# Mutations in a minibinder against a GNAT family acetyltransferase

The target was a GNAT family acetyltransferase from Bacillota, possibly a single domain of it.

Target sequence: MIDLTGCIAMPLLKKSTFTGSYQGMRYLMKKEKFPHEEGGEEEDCIRAVVWPEPFSFPATPDEQKESKDFPFCQDGLDEAVRWLNEIHEKEFKKA

Starting binder sequence: QNFNGPFYVLVTFIDKDGEIRPLGMEPDSKDPKSAARIVRLYARLFANSLRKYGYKGPAIMEYMMNGKETEKPFDIRDPTFSIN

The predicted pose of the binder on its target:
Amino acid sequence: MIDLTGCIAMPLLKKSTFTGSYQGMRYLMKKEKFPHEEGGEEEDCIRAVVWPEPFSFPATPDEQKESKDFPFCQDGLDEAVRWLNEIHEKEFKKA
Amino acid sequence: QNFNGPFYVLVTFIDKDGEIRPLGMEPDSKDPKSAARIVRLYARLFANSLRKYGYKGPAIMEYMMNGKETEKPFDIRDPTFSIN
């Protein structure tokens, strides 16, 4: 299972894209911003994306990518890691 | 692991399951000074985090700085580790 305890700090995720691989699944996490029509409060999220090995994110067809957004906070990061493990179990685990 | 930009960090270590774990980070900033600072910060924090959790296995850090790749194996237990 994917365990990222101590590997990602929220201040780093604010300014960088984190990527990794686990047993047939590649993944990344990055900050994204929701568009707002009024231009008032900026809303951030963590976007987690998964796709099958072996290719990089830009070399992988979009049809093979699956994503989900989470609150941009430590609880949201914990949820994102749980989701990475759930999707790996559901769609990437092999006999 | 394929970051293609002029700044990134890639660390490979052995996880709790005995699997080789490549982990990578690329700064979002396009400003060279900000990107370089983030690369140095992540390299230090990651090494410190592994030491904090008692990791004693091998680790290899590869980093790209201003388009110049540096790949040097490092011992995570070596207190003299630094980024050039």
């Amino acid at each position: 299972m994917i365990d990222l305890t101590g590997c990602i700090a929220m201040p780093l995720l604010k300014k960088s894209t984190f990527t990794g691989s686990y047993q047939g699944m590649r993944y990344l996490m990055k900050k994204e911003k929701f568009p707002h029509e009024e231009g008032g409060e900026e809303e951030d999220c963590i976007r987690a994306v998964v796709w099958p090995e072996p290719f990089s994110f830009p070399a992988t067809p979009d049809e093979q990518k699956e994503s989900k957004d989470f609150p941009f906070c430590q609880d949201g990061l914990d949820e994102a890691v749980r989701w990475l493990n759930e999707i790996h179990e559901k769609e990437f685990k092999k006999a | 692991q394929n970051f293609n930009g002029p700044f990134y960090v890639l660390v490979t270590f052995i996880d709790k399951d005995g699997e080789i774990r490549p982990l990578g980070m690329e700064p979002d900033s396009k400003d060279p000074k900000s990107a370089a600072r983030i690369v140095r910060l992540y390299a230090r924090l990651f090494a410190n985090s592994l030491r904090k959790y008692g990791y004693k296995g091998p680790a290899i850090m590869e980093y790209m700085m201003n388009g110049k790749e540096t790949e040097k194996p490092f011992d995570i237990r070596d207190p003299t580790f630094s980024i050039n």

None of these binders was made or assayed, so every structure and every effect on binding is a prediction.

## Design 1: Glu26→Gly

Glu26→Gly was expected to hurt binding severely, and the starting design remained the incumbent. Glu26, in the binder's second strand, had formed a backbone hydrogen bond with target Thr17, whereas the mutant could not be placed reliably on the target. Glycine can make the same bond, so its flexibility may have been the problem, loosening a strand that had to lie against the target's.

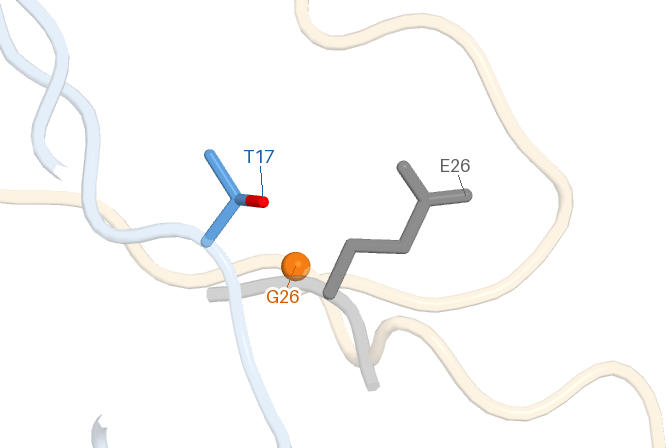
Glu26→Gly beside target Thr17, with the old side chain in gray, the new in orange and target residues in blue. Dashes in these pictures mark polar contacts in a single prediction; the text follows the consensus of the predictions, so the two can differ.

## Design 2: Phe46→Tyr

Phe46→Tyr was also expected to hurt and was dropped. Phe46, in the binder's first helix, had rested against target Cys7. With tyrosine there was no dependable model of the complex. The added hydroxyl may have been hard to accommodate in a nonpolar contact.

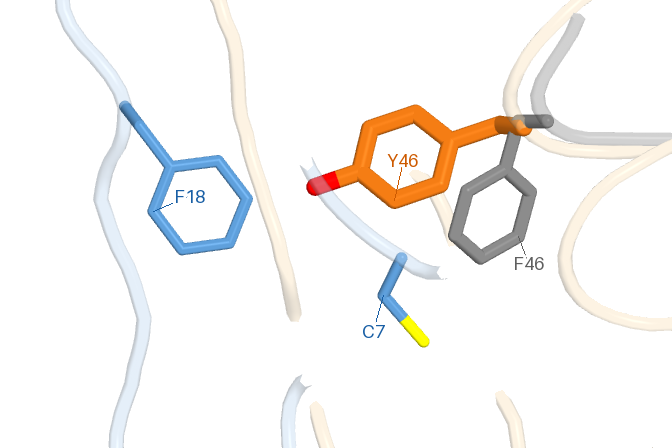
Phe46→Tyr with target Cys7 and Phe18.

## Design 3: Tyr53→Lys

Tyr53→Lys was expected to help, and this design became the incumbent. On the binder's helix, tyrosine had lain against target Thr5 and Gly6. Lysine packed against target Asp3 and Thr5, formed a salt bridge with Asp3 and hydrogen-bonded to the Thr5 backbone. A flexible, positive side chain apparently suited this acidic stretch of loop. Among other shifts, binder Phe46 moved from target Cys7 to Phe18, and binder Leu45 took up contact with Cys7.

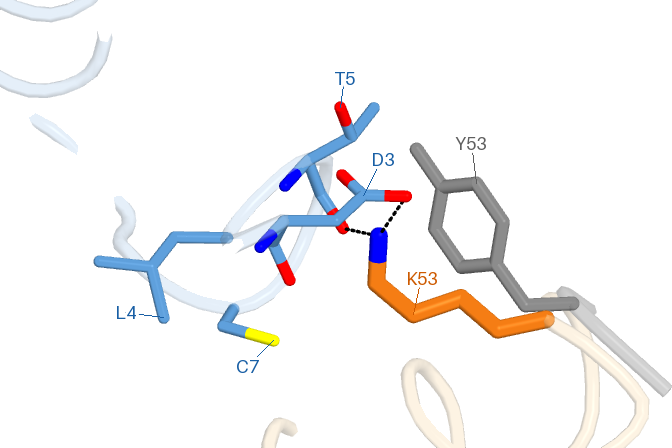
Tyr53→Lys near target Asp3 and Thr5, with the old binder laid onto the new pose.

## Design 4: Met25→Ser

Measured against the new incumbent's prediction, Met25→Ser was expected to hurt. Methionine in the binder's strand had packed against target Ser16. Serine instead hydrogen-bonded to Ser16 and the target's Thr17 backbone, and further hydrogen bonds appeared at binder Asn2 and Pro22. These polar gains seemingly did not repay the loss of a large nonpolar side chain, and Met25 stayed.

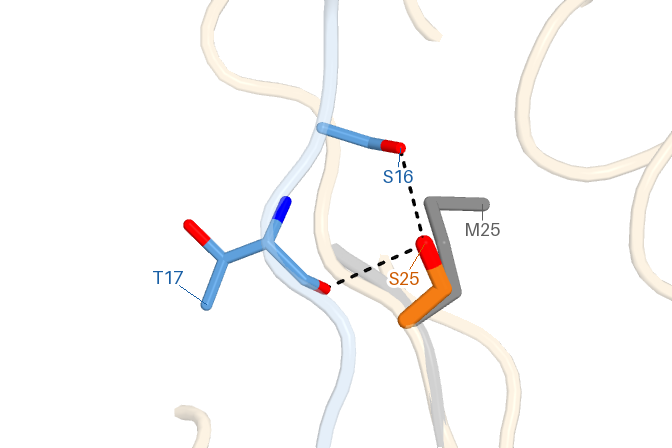
Met25→Ser with target Ser16 and Thr17.

## Design 5: Arg21→Lys and Glu26→Phe

Together, Arg21→Lys and Glu26→Phe were expected to hurt, and neither was kept. Both strand positions held their contacts: binder Lys21 still leaned on target Tyr22, and binder Phe26 retained the backbone bond to target Thr17 while adding packing there. Farther away, binder Lys53 stopped packing against target Asp3. These small changes did not clearly explain the result or single out either mutation.

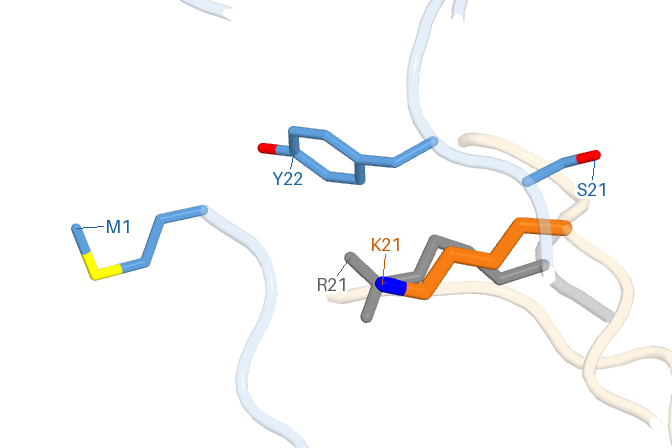
Arg21→Lys with target Met1, Ser21 and Tyr22.

## Design 6: Gln1→Trp and Gly24→Phe

The pairing of Gln1→Trp with Gly24→Phe was expected to hurt and was set aside. At the binder's N-terminus, Gln1 had only grazed target Arg26, while tryptophan covered target Thr19, Gly20 and Arg26. In the strand, Phe24 kept glycine's backbone bond to Thr19 and packed against it too. Binder Phe3 lost its own contact with Thr19, so the new rings may have crowded a surface already in use.

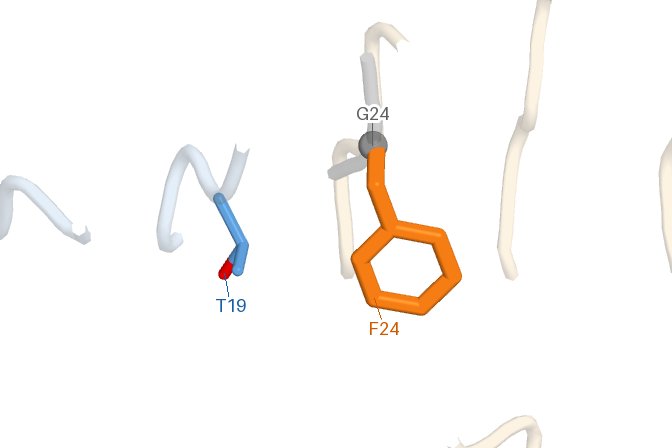
Gly24→Phe beside target Thr19.

## Design 7: Tyr42→Leu

Tyr42→Leu was expected to hurt, leaving the incumbent in place. Either side chain reached from the binder's helix to target Leu12, but the surroundings rearranged. Binder Leu45 left target Cys7 and Ile8 for Leu12, and binder Ser49 came away from target Gly6. Although binder Met25 also gained contact with Leu12, the helix may have lost some of its hold on the target's N-terminal loop.

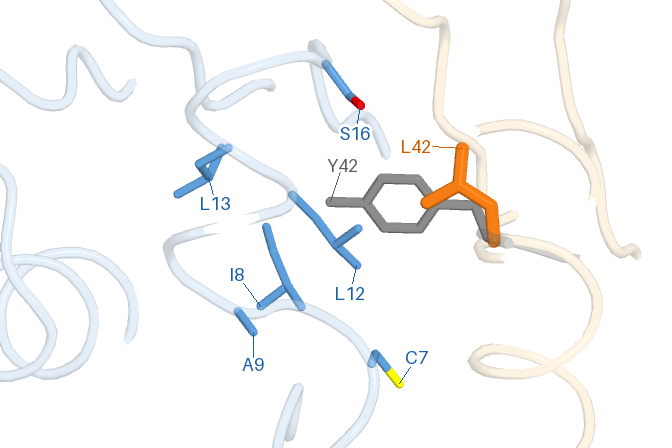
Tyr42→Leu among target Cys7, Ile8, Leu12 and their neighbors.

## Design 8: Leu41→Glu and Lys53→Arg

The design carrying Leu41→Glu and Lys53→Arg was expected to hurt binding and went no further. Binder Glu41 still touched target Leu12, but put a charge against a nonpolar side chain. Along the same helix, Arg53 packed against target Asp3 and hydrogen-bonded to the backbones of Asp3 and Thr5, without lysine's salt bridge. Either change could have been responsible.

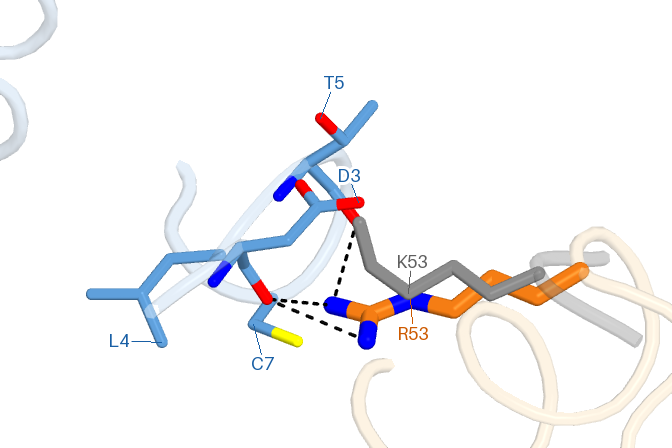
Lys53→Arg with target Asp3, Leu4, Thr5 and Cys7.

## Design 9: Leu23→Lys and Glu26→Lys

Leu23→Lys and Glu26→Lys, made together, were expected to hurt badly and were discarded. In the incumbent's strand, Leu23 had packed against target Phe18 and Glu26 had paired with the backbone of target Thr17. The double mutant had no trustworthy bound arrangement. Burying a charge beside Phe18 was a plausible cause, though this design alone could not separate the mutations.

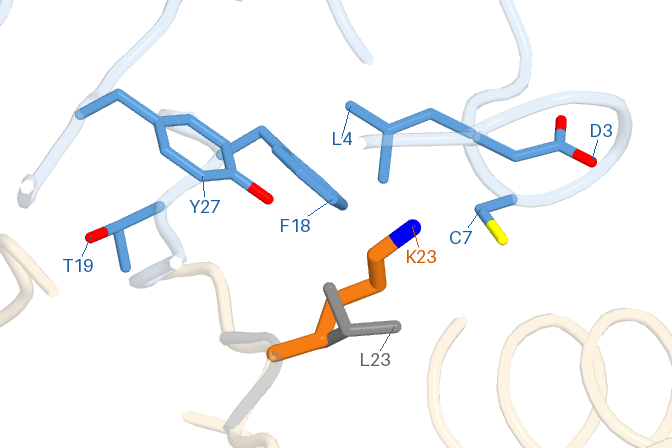
Leu23→Lys near target Cys7, Phe18 and Tyr27, with the variant laid onto the earlier design's pose.

## Design 10: Gly24→Asn

Gly24→Asn was expected to hurt, so glycine stayed. Asparagine preserved the strand's backbone bond to target Thr19 and added a side-chain hydrogen bond to it. Packing was lost elsewhere, between binder Asn2 and target Ser56, binder Phe3 and target Thr19, and binder Lys53 and target Asp3. Making room for the side chain may have cost more than its bond returned.

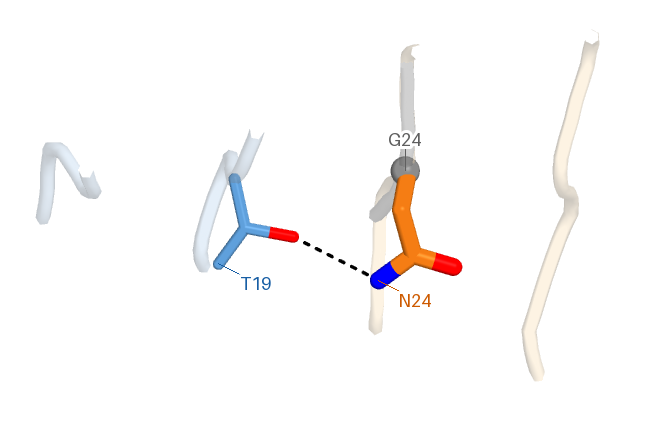
Gly24→Asn beside target Thr19.

## Design 11: Asp17→Asn and Asp28→Gln

In combination, Asp17→Asn and Asp28→Gln were expected to hurt, and both binder loop aspartates were retained. Asp17 had brushed target Gln23, while asparagine made no lasting contact. Gln28 kept most of aspartate's contacts with target Lys15, Ser16 and Thr17 but lost the hydrogen bond to the Ser16 backbone. Binder Lys53 also ceased packing against target Asp3. These losses may have mattered, but neither mutation was tried alone.

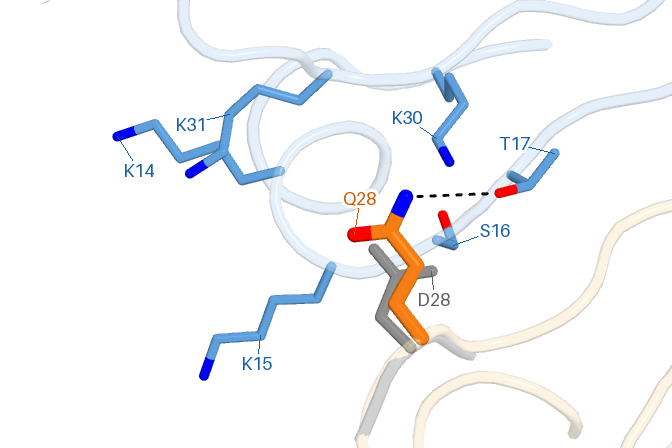
Asp28→Gln with target Lys15, Ser16, Thr17 and nearby lysines.

## Design 12: Pro27→Leu

On its own, Pro27→Leu was expected to hurt and was not adopted. At this end of the binder's strand, both residues made only glancing contact with target Lys15 and Ser16. Next door, however, binder Asp28 lost its hydrogen bond to the Ser16 backbone. Proline's rigid ring may have served to position the following loop.

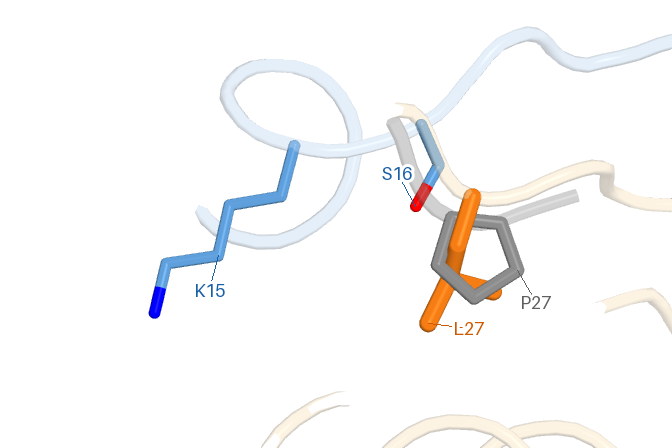
Pro27→Leu with target Lys15 and Ser16.

## Design 13: Leu23→Lys

Leu23→Lys alone was expected to hurt greatly, and the incumbent stood. Once the binder's leucine against target Phe18 was replaced, no convincing complex emerged. This mutation was therefore sufficient for a loss like that in design 9, which supported the inference that this nonpolar patch could not accept a charge.

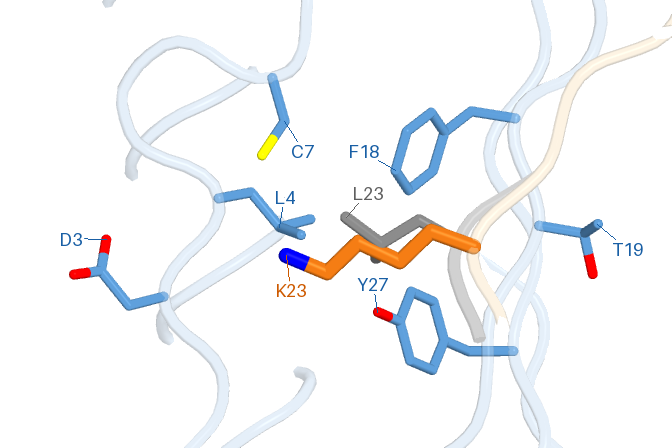
Leu23→Lys among target Leu4, Cys7, Phe18 and Tyr27.

## Design 14: Arg21→Phe and Ser49→Gln

Arg21→Phe with Ser49→Gln was expected to hurt, and neither was carried forward. In the binder's strand, Phe21 kept contact with target Tyr22 and also reached Ile2. In its helix, Gln49 lay against target Gly6 and Cys7 as serine had. Some hydrogen bonds appeared elsewhere, but binder Asn2, Leu41 and Leu45 came off target Ser56, Leu12 and Ile8, respectively. The lost packing perhaps outweighed the gains, with each mutation's share unresolved.

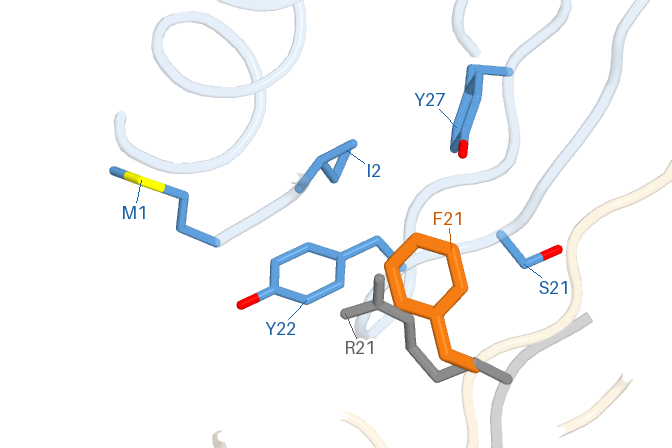
Arg21→Phe near target Ile2, Ser21 and Tyr22.

## Design 15: Gly24→Ser

Gly24→Ser was expected to make little difference, so the incumbent was unchanged. Like asparagine, serine kept the backbone bond to target Thr19 and added a side-chain hydrogen bond. Binder Phe3 again lost contact with Thr19, so that loss alone could not explain designs 6 and 10. The position seemed to tolerate a small side chain without benefiting from it.

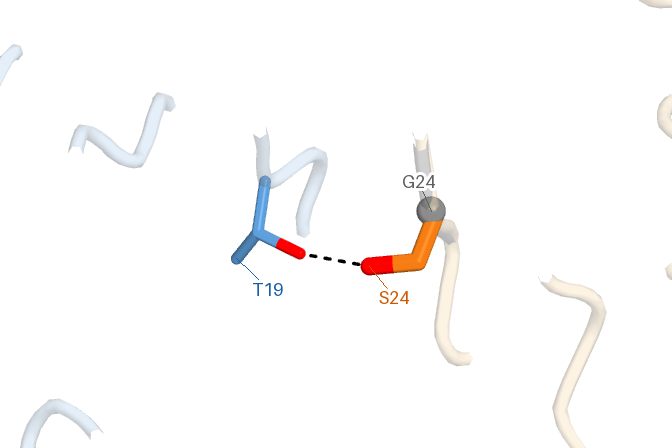
Gly24→Ser beside target Thr19.

## Design 16: Pro22→Glu

Pro22→Glu was expected to help greatly and joined Lys53 in a new incumbent. Proline had simply packed against target Ser21. Glutamate paired with the Ser21 backbone, used its own backbone to bond to the Ser21 side chain, and formed a salt bridge with target Arg26. Nearby, binder Asp15 and Asp17 gained hydrogen bonds to target Gln23, while binder Asp28 lost its bond to target Thr17. Proline has no backbone NH, so replacing it probably let the strand pair more fully with the target.

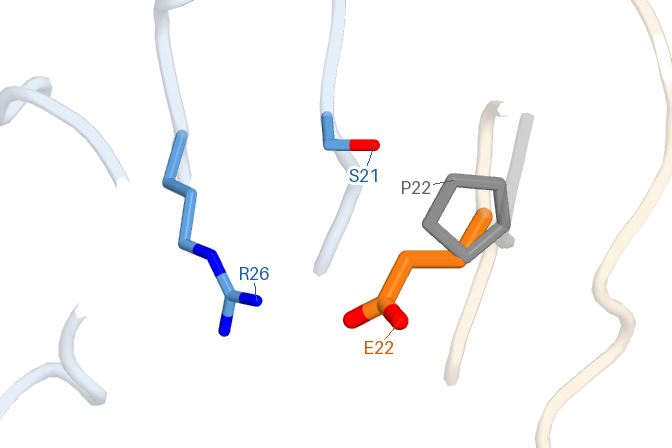
Pro22→Glu with target Ser21 and Arg26.

## Design 17: Asp28→Lys

Asp28→Lys was expected neither to help nor to hurt appreciably, and it was not kept. In the binder's loop, lysine preserved the backbone bond to target Lys15 and the packing against Lys15 and Ser16. It exchanged a hydrogen bond to the backbone of target Ser16 for one to that of target Lys31. The sign of the charge appeared to matter little here.

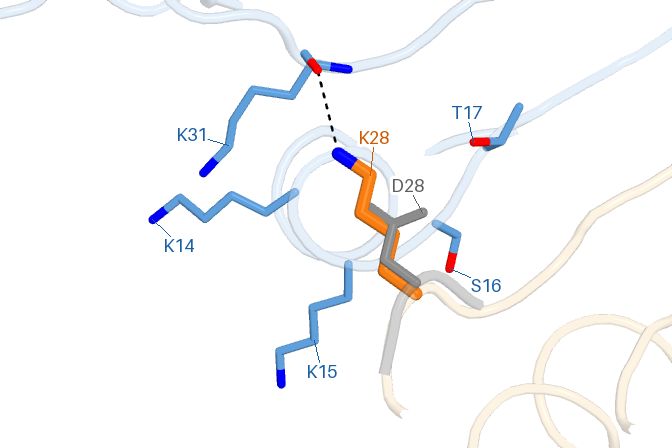
Asp28→Lys near target Lys15, Ser16 and Lys31.

## Design 18: Ser34→Glu and Tyr42→Gln

Ser34→Glu and Tyr42→Gln were jointly expected to help, and both helix mutations entered the incumbent. Binder Ser34 had made no persistent contact, whereas glutamate formed a salt bridge with target Lys15. Gln42 gave up tyrosine's packing against target Leu12 and hydrogen-bonded to the backbone of target Cys7. Binder Met25 meanwhile settled against target Leu12 and Phe18, possibly compensating for the missing ring. Both new polar contacts were plausible contributors, and neither mutation could be credited alone.

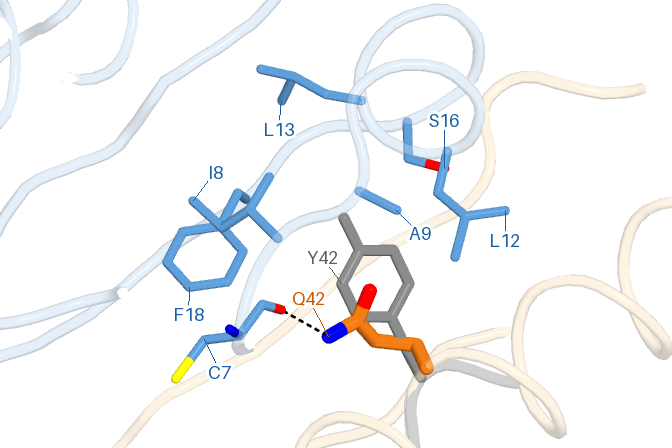
Tyr42→Gln among target Cys7, Leu12, Phe18 and their neighbors.

## Design 19: Glu22→Arg

Glu22→Arg was expected to leave binding about the same, and glutamate stayed. Arginine made the same backbone hydrogen bonds to target Ser21, although binder Met25 lost contact with target Leu12. The salt bridge to target Arg26 was already absent from the incumbent. Tolerance of the opposite charge suggested that the gain in design 16 came mainly from freeing the backbone of proline.

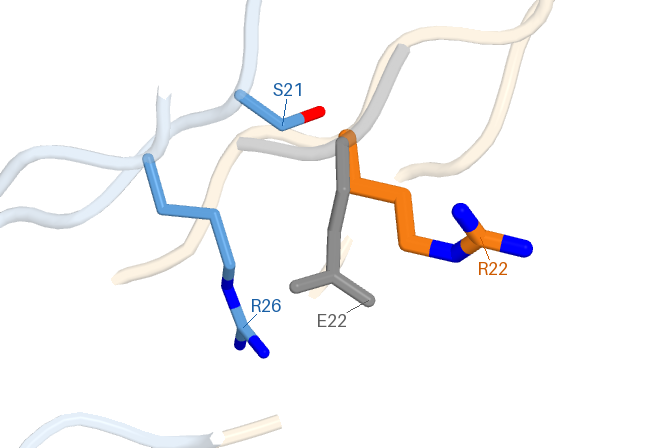
Glu22→Arg with target Ser21 and Arg26.

## The final design

The best design overall was design 18, which carried Pro22→Glu, Ser34→Glu, Tyr42→Gln and Tyr53→Lys. It was predicted to bind far better than the start, and its interface was modelled with confidence.

Final binder sequence: QNFNGPFYVLVTFIDKDGEIRELGMEPDSKDPKEAARIVRLQARLFANSLRKKGYKGPAIMEYMMNGKETEKPFDIRDPTFSIN

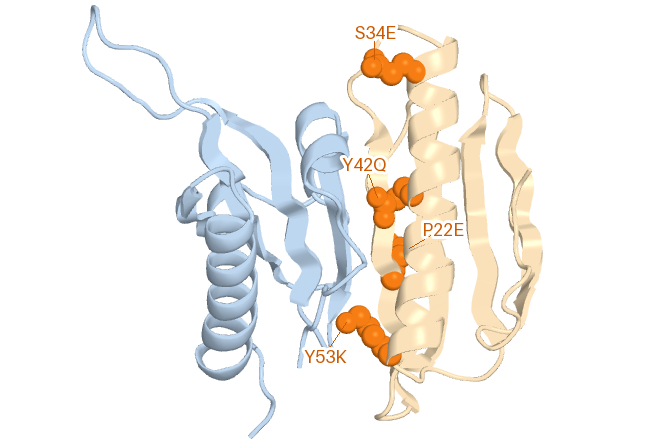
The whole final complex, with the target in pale blue, the binder in pale orange and the side chains that differ from the start as orange spheres.

## What the target wanted from a binder

The predictions favored a binder strand paired edge to edge with the target. Binder positions 22, 24 and 26, followed by loop position 28, made backbone hydrogen bonds to target Ser21, Thr19, Thr17 and Lys15, respectively. Backbone behavior seemed to count for more than charge: glutamate or arginine served at 22, and aspartate or lysine at 28. Position 24 did best with glycine or serine, 26 with glutamate and 27 with proline.

Beside that strand, the models favored nonpolar cover for target Phe18 and Leu12, supplied by binder Leu23, Met25, Ile38, Leu41 and Phe46. Around this patch, the binder's helix did best with polar side chains that had specific partners. Lys53 met target Asp3 and Thr5, while Glu34 and Gln42, supported only as a pair, reached target Lys15 and the Cys7 backbone.

The predictions weighed most heavily against lysine at binder position 23, glycine at 26 and proline at 22. They also disfavored asparagine at 24, serine at 25, leucine at 27 or 42, and tyrosine at 46. Extra aromatic bulk or a new hydrogen bond was no assurance of better predicted binding, particularly where existing packing was lost.